The target is an unannotated protein from an Actinomycetes bacterium.

Target sequence: MPEPAPAPLAPSDPHRLGQAVGQLGMFSKRAGRICFGIVGALLDGDEVVDVLVQGRFGGEDGVAVATDRRVLFVNDREWKPDVQSLPYVHGLVVKGWQNDRTASLIFEFEGRTTTIEQIGDRELAQRVAALVRTRVA

Starting nanobody, numbered sequentially along its chain: QVQLQESGGGLVQAGGSLRLSCAGSGRNSSLTRVAWFRQAPGKEREFVSSILLIGGYTVYRDSVKGRFTIARDNAANAVYLQMNSLKPEDTAVYYCAALNLRTGQDYWGQGTQVTVSS

Predicted structure:
């Protein structure tokens, strides 16, 4: 099924990162605010964010950002953040678990795992997983 | 090439104020985070505060929140640390550091001494 055409990029929101952040619950917006800035600094010039989740990555408040080319993970450390980039490639597997409060996503590639947990926006976690599965198929 | 120069250190009585400045020489460096660290004699260097230059997002060590303010002076291509309500425990050499978030490369100044007397 063809995806609808994306809206044109706005000059004030060049990666649609602000639009994606707007879909988060209020706790996640606050907990992720520094991570959103770090993500903005790391995106390629023409890279577009589809959806993101906020949770715990590497033991810290973090985000997983599904873009038009990859899932980008960052966390909020005092100085040097942890950063992981998982391009959409064959063999990348995403697994998800959730309970009545939170979700977790585990990404596996060539025996290595990347996990984001305690995701409060469970529907957004489902969207990330679905998007990744579509793009790596 | 990024070169950093701290200034504004000195001797001040407890309760006083100082402003540290971090002049940068790499005007074309992009995508940076700037931080202040400090090191007291016999102790490990510790984080004080940082600012992400693109959003202005700031982080503070808990012991300095409400007393210290980090900010960018765009006209001077500098970051400063305003230190108010200084305590003897703030005595240290203060270092400015810059981080290129894309490469992970960091750059450090030589440090400026801050001494807070009781």
């Amino acid at each position: 099924m063809p995806e609808p055409a994306p809206a044109p990029l706005a000059p004030s929101d060049p990666h649609r990162l602000g639009q994606a952040v707007g879909q988060l619950g209020m706790f996640s917006k606050r907990a992720g605010r520094i991570c959103f800035g770090i993500v903005g600094a790391l995106l390629d010039g023409d890279e577009v964010v589809d959806v993101l989740v906020q949770g715990r990555f590497g033991g810290e408040d973090g985000v997983a950002v599904a873009t038009d080319r990859r899932v980008l993970f960052v966390n909020d450390r005092e100085w040097k953040p942890d950063v992981q980039s998982l391009p959409y490639v064959h063999g990348l597997v995403v697994k998800g678990w959730q309970n009545d409060r939170t979700a977790s996503l585990i990404f596996e590639f060539e025996g290595r795992t990347t996990t984001i947990e305690q995701i409060g926006d469970r529907e957004l976690a489902q969207r990330v997983a679905a998007l990744v599965r579509t793009r790596v198929a | 090439q990024v070169q950093l120069q701290e200034s504004g250190g000195g001797l001040v009585q407890a309760g006083g104020s100082l402003r540290l400045s971090c002049a940068g020489s790499g005007r074309n460096s992009s995508l940076t985070r700037v931080a202040w660290f400090r090191q007291a004699p016999g102790k490990e260097r510790e984080f004080v505060s940082s600012i992400l230059l693109i959003g202005g997002y700031t982080v503070y060590r808990d012991s300095v929140k409400g007393r210290f303010t980090i900010a960018r002076d765009n006209a001077a291509n500098a970051v400063y640390l305003q230190m108010n309500s200084l305590k003897p425990e703030d005595t240290a050499v203060y270092y400015c550091a810059a981080l290129n978030l894309r490469t992970g490369q960091d750059y450090w100044g030589q440090g400026t001494q801050v001494t807070v007397s009781s």

Every structure and outcome here comes from computed predictions of the interface, not from measurement.

## Candidate 1: R102I and D106Q

Making R102I and D106Q in CDR3 brings a large predicted loss against the starting design, our first reference. Binder R102 hydrogen-bonds to the backbone of target A41, L42 and L43 and forms a salt bridge with D44, while binder D106 pairs with target K80. With both charges gone, the model finds no reliable placement for the nanobody. The charge pairs probably matter, though their effects cannot be separated here.

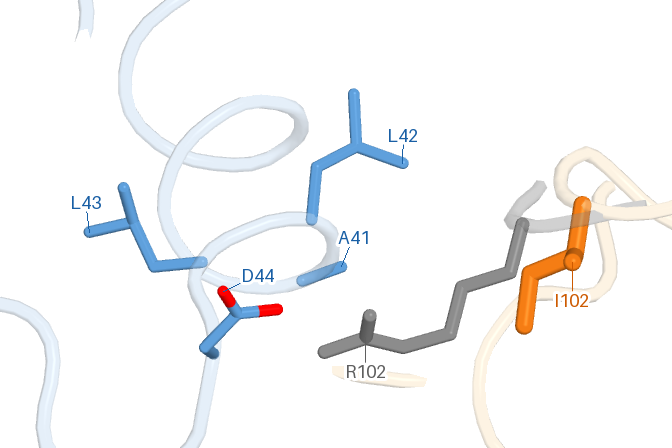
R102I beside target A41, L42, L43 and D44, with the old side chain gray, the new one orange and target residues blue. Only one of the repeated predictions is pictured each time, with dashes for its possible hydrogen bonds; a bond that most other predictions lack is treated as absent in the text.

## Candidate 2: L31I and L52Y

L31I and L52Y are predicted to be very harmful. In CDR1, L31 rests on target A41, whereas I31 has no lasting contact. In CDR2, L52 lies against G37 and I38 of the target helix, and tyrosine keeps only I38. Glycine leaves a helix surface open to close approach, which a large ring may hinder.

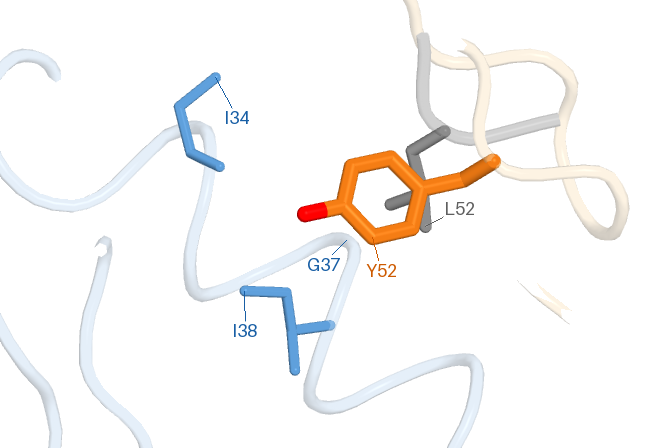
L52Y with target I34, G37 and I38.

## Candidate 3: L52Q and A98F

With L52Q and A98F, the nanobody is much less likely to bind, by the model, and no dependable complex emerges. Glutamine puts a polar amide where leucine meets the nonpolar surface of target G37 and I38. Binder A98 only grazes target W79, and phenylalanine may crowd the base of CDR3.

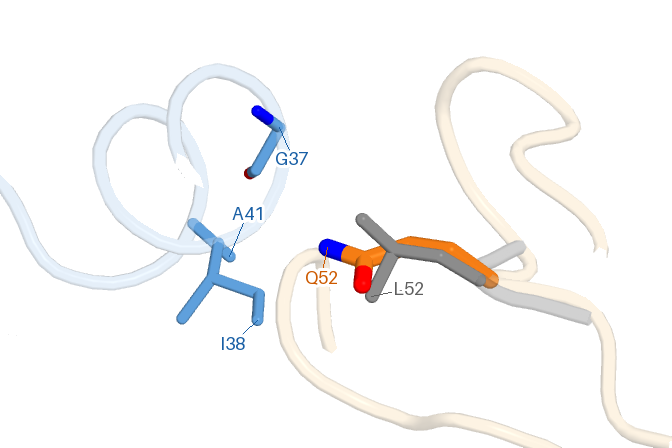
L52Q laid onto the reference pose, near target G37, I38 and A41.

## Candidate 4: R33N and D106N

R33N with D106N is a large predicted loss, leaving the binding geometry uncertain. Binder R33, in CDR1, lies against target W79 and hydrogen-bonds to the backbone of R77 and W79. Asparagine is probably too short to do the same. At binder position 106, it preserves aspartate's shape but lacks the charge that pairs with target K80.

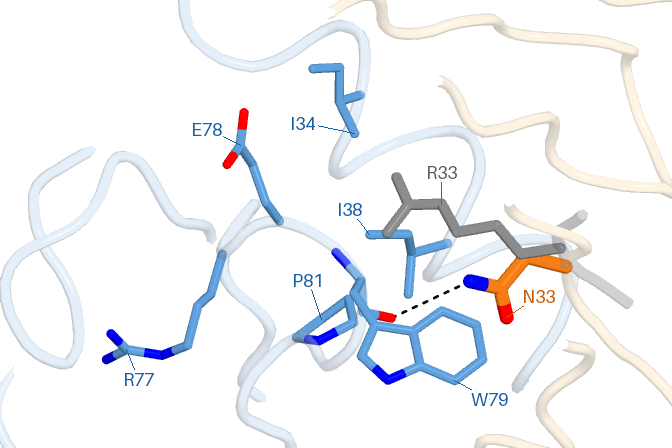
R33N with target R77, E78, W79 and their neighbors.

## Candidate 5: R33W and A97Y

The aromatic changes R33W and A97Y are predicted to be strongly harmful. Both original binder residues touch target W79, and the model cannot dock the variant convincingly. The new rings plausibly fill space that this tryptophan needs, while also giving up arginine's hydrogen bonding.

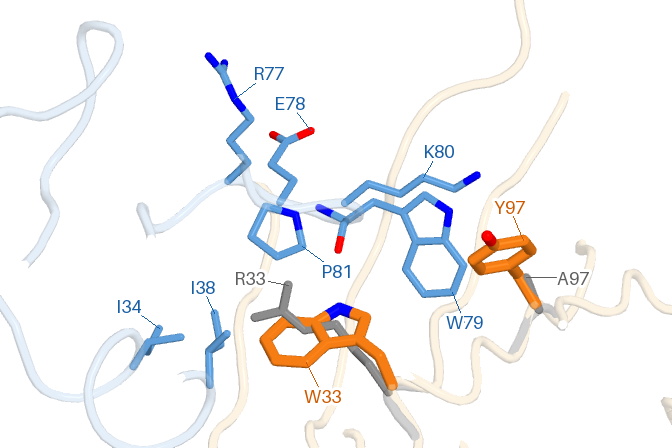
R33W and A97Y laid onto the reference pose, around target R77 through P81.

## Candidate 6: S50Q, L99I and D106S

Combining S50Q, L99I and D106S gives a large predicted loss, with no trustworthy pose. In the reference, binder S50 hydrogen-bonds to the backbone of target E78, L99 covers target W79 and K80, and D106 pairs with K80. All the changes face one target loop, and any could be responsible.

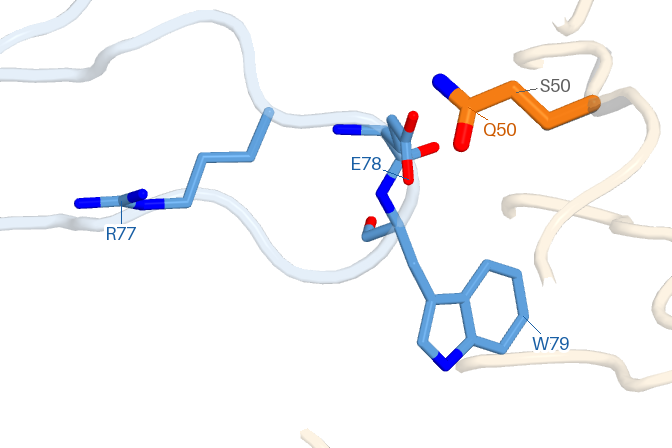
S50Q laid onto the reference pose, beside target R77, E78 and W79.

## Candidate 7: V59N and L99S

V59N and L99S leave the design less likely to bind, by the model. Binder V59 only brushes target I34, and asparagine instead meets E78. S99 still touches target W79 and K80, but offers less nonpolar surface than leucine, which may explain the decline. Elsewhere, binder R33 loses its bond to target R77, and binder L52 leaves target G37.

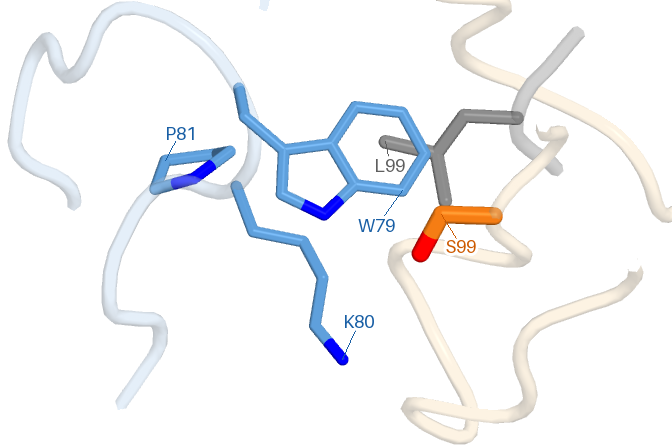
L99S with target W79, K80 and P81.

## Candidate 8: L31E and R33Y

The CDR1 changes L31E and R33Y produce a predicted loss. Glutamate gives up leucine's contact with target A41. Tyrosine settles against target P81 without arginine's backbone bonds or its contact with W79. Binder W108 now reaches that tryptophan, apparently without compensating.

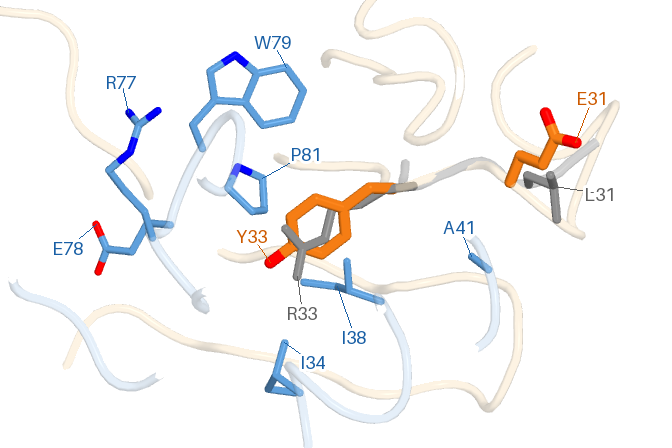
R33Y and L31E with target residues including A41, W79 and P81.

## Candidate 9: G55N and Y57A

In CDR2, G55N and Y57A are predicted to be helpful. G55 has no stable partner, but N55 hydrogen-bonds to the backbone of the target's own R33. Binder position 57 shifts its contact from target G37 to target R33. Binder L52 and V59 also gain packing against target I34, and binder I54 against G37, suggesting that the loop fits the helix more closely without the ring. Both changes enter the new reference.

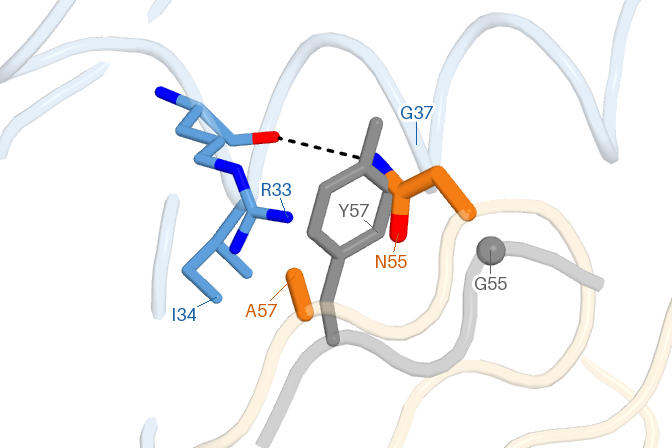
Y57A and G55N beside target R33, I34 and G37.

## Candidate 10: A57Y and A98R

Restoring tyrosine with A57Y, alongside A98R, is predicted to be harmful. Y57 touches target R33 and I34, but binder N55 loses its hydrogen bond and binder L52 loses target I34. R98, like alanine, only skims target W79. This supports a small residue at position 57, although the arginine may share the blame.

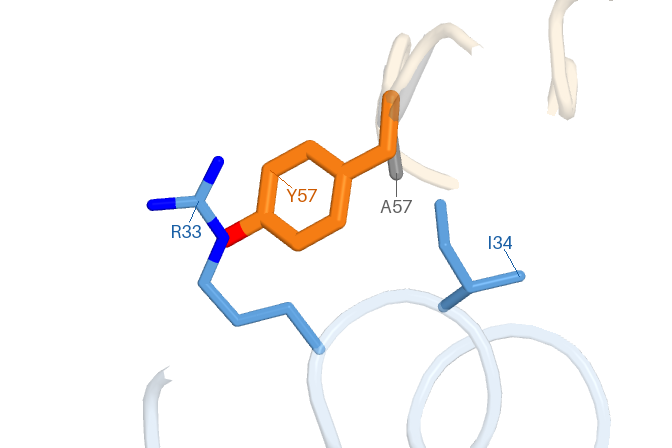
A57Y with target R33 and I34.

## Candidate 11: R33T and L52F

A large predicted loss follows from the binder changes R33T and L52F. Threonine still touches target W79 but makes none of arginine's backbone bonds. Phenylalanine keeps target I34 and I38 while losing G37, and binder I54, N55 and V59 each give up a helix contact. As with tyrosine, a ring at position 52 may unsettle CDR2.

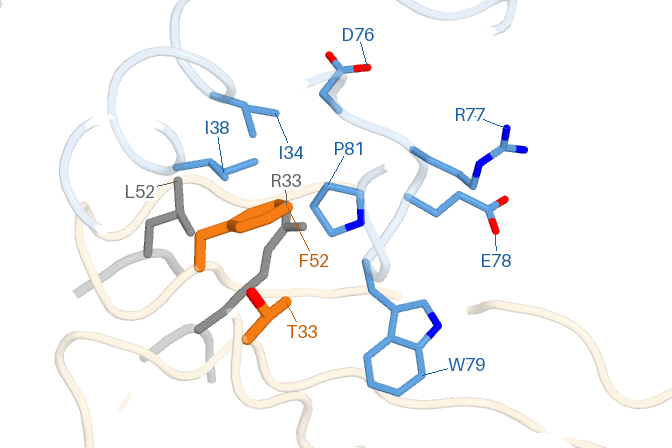
L52F and R33T with target residues including I34, I38 and W79.

## Candidate 12: L99I and L101R

L99I and L101R make the nanobody far less likely to bind, by the model, and its position is unresolved. Binder L101 lies against target A41 and P81, a nonpolar site that probably suits arginine poorly. Isoleucine at 99 branches nearer the backbone than leucine and may fit differently over target W79 and K80.

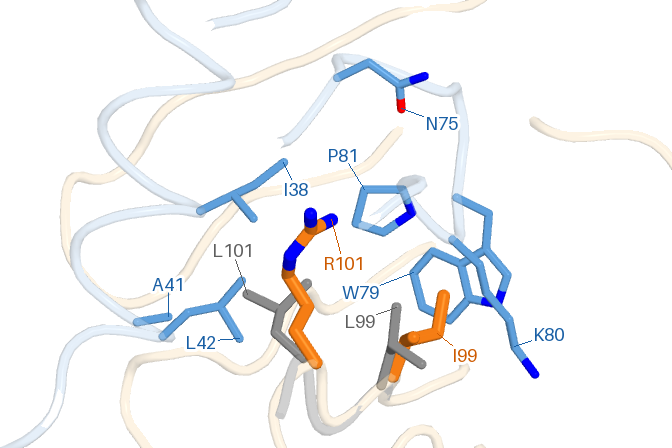
L101R and L99I laid onto the reference pose, near target A41, W79, K80 and P81.

## Candidate 13: L31K, A35S and A98V

Together, L31K, A35S and A98V are predicted to be very harmful. Lysine brings charge to the contact with target A41, serine brings a hydroxyl toward target W79, and valine enlarges a residue at that ring's edge. Added polarity is a plausible cause, but there is no credible complex in which to check it.

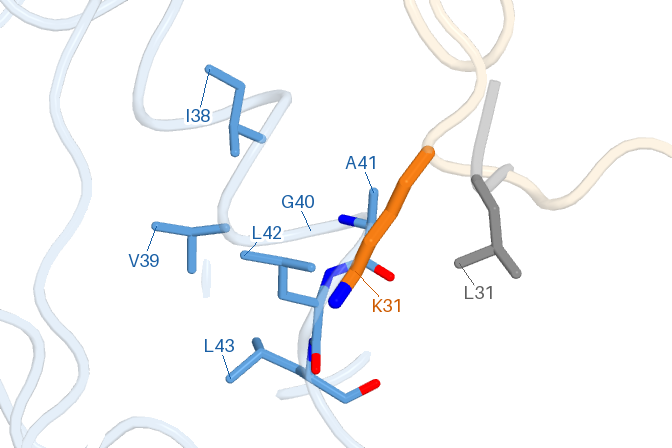
L31K laid onto the reference pose, alongside target I38 through L43.

## Candidate 14: A35L and G104D

A35L with G104D amounts to a large predicted loss, with no settled docking. Binder A35 sits against target W79, where leucine may not fit. Binder G104 hydrogen-bonds to target K80 through its backbone. An aspartate near that lysine might seem attractive, but this pairing shows no benefit from it.

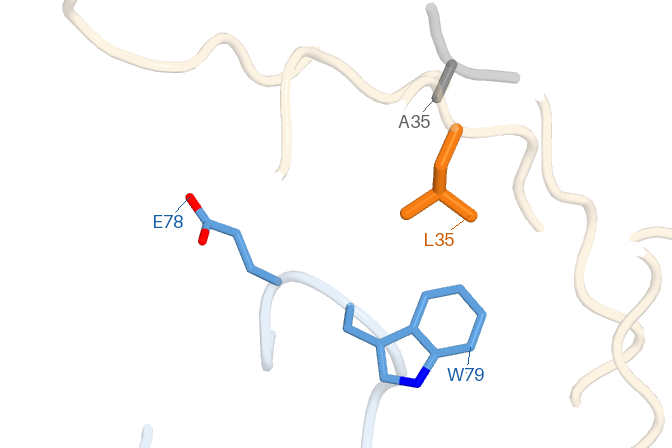
A35L beside target E78 and W79.

## Candidate 15: R33K and L52I

With R33K and L52I, the nanobody is more likely to bind, by the model. Lysine retains arginine's packing against target W79 and its backbone bonds to R77 and W79, and adds a bond to the E78 backbone. Its compact charged tip may suit this cluster of carbonyls. I52 keeps only target G37 of leucine's partners, while binder N55 gains contact with G37 and binder W108 with W79. The pair shares the credit, and both changes join the reference.

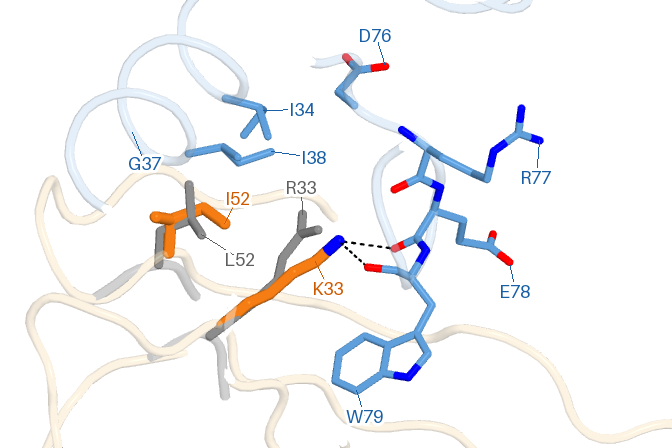
R33K and L52I with target I34, G37, I38 and D76 through W79.

## Candidate 16: N55D and D106Y

N55D and D106Y are predicted to be severely harmful, and the model offers no reliable arrangement. In this reference, binder D106 hydrogen-bonds to target W79 as well as pairing with K80, and tyrosine cannot supply that charge. Aspartate at binder position 55 lacks the amide donor that presumably bonds to the backbone of target R33.

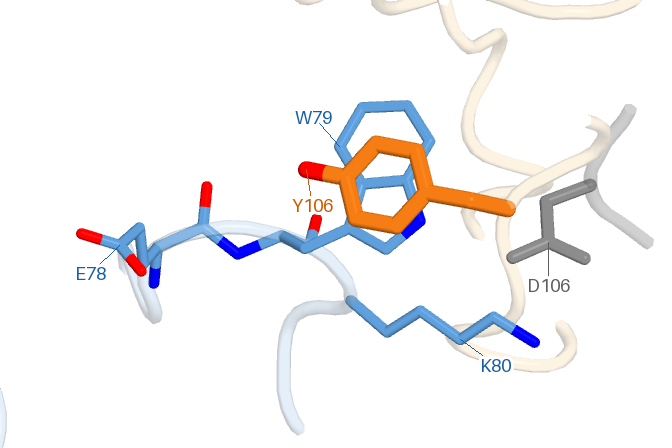
D106Y laid onto the reference pose, near target E78, W79 and K80.

## Candidate 17: N28T, T32Q and G104M

N28T, T32Q and G104M deliver a predicted gain. Binder position 28 has no steady target contact before or after, while Q32 gains one with target A41. M104 keeps the backbone bond to target K80 and lays its flexible side chain over K80 and P81. This added packing plausibly outweighs the contacts lost between binder L101 and target A41, and binder W108 and target W79. All three changes are kept, though none is tested alone.

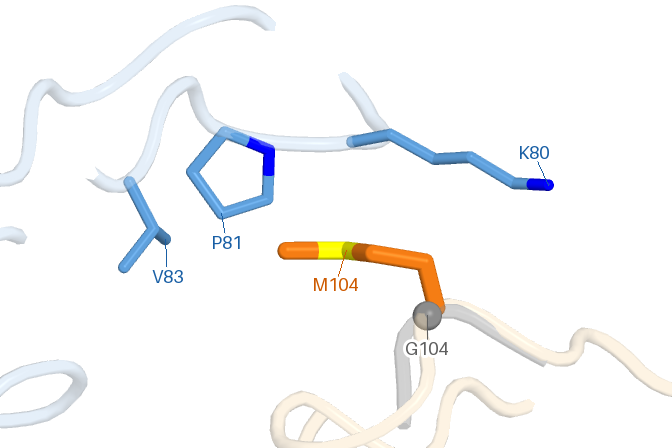
G104M with target K80, P81 and V83.

## What the predictions favor

Candidate 17 is the best design overall, carrying N28T, T32Q, R33K, L52I, G55N, Y57A and G104M. It represents a large predicted gain over the start, with a confidently modelled interface.

Final sequence: QVQLQESGGGLVQAGGSLRLSCAGSGRTSSLQKVAWFRQAPGKEREFVSSIILINGATVYRDSVKGRFTIARDNAANAVYLQMNSLKPEDTAVYYCAALNLRTMQDYWGQGTQVTVSS

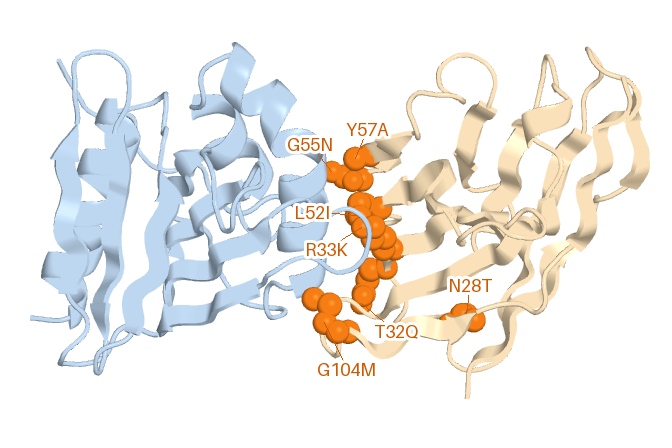
The final complex, with the target pale blue, the binder pale orange and side chains that differ from the start as orange spheres.

The predictions favor a binder that surrounds target W79 and bonds to its loop. Small A35 and A97 appear to leave room for the ring, binder F37 and L99 pack against it, and binder F47 meets target E78. Binder position 33 does best with a long, positive hydrogen-bond donor, lysine in the best design. Binder D106 and R102 supply charges opposite to target K80 and D44.

Along the target helix, the model favors aliphatic residues at binder positions 52, 54, 59 and 101, with a hydrogen-bonding N55 beside a small A57. Binder Q32 and M104 extend the packing over target A41, K80 and P81.

The predictions argue against rings or a polar residue at binder position 52, bulk at 35, 57 or 97, and added charge at 31 or 101. They also disfavor replacing L99 or removing the charge at 33, 102 or 106. Since every candidate combines changes, these preferences for individual positions remain inferences.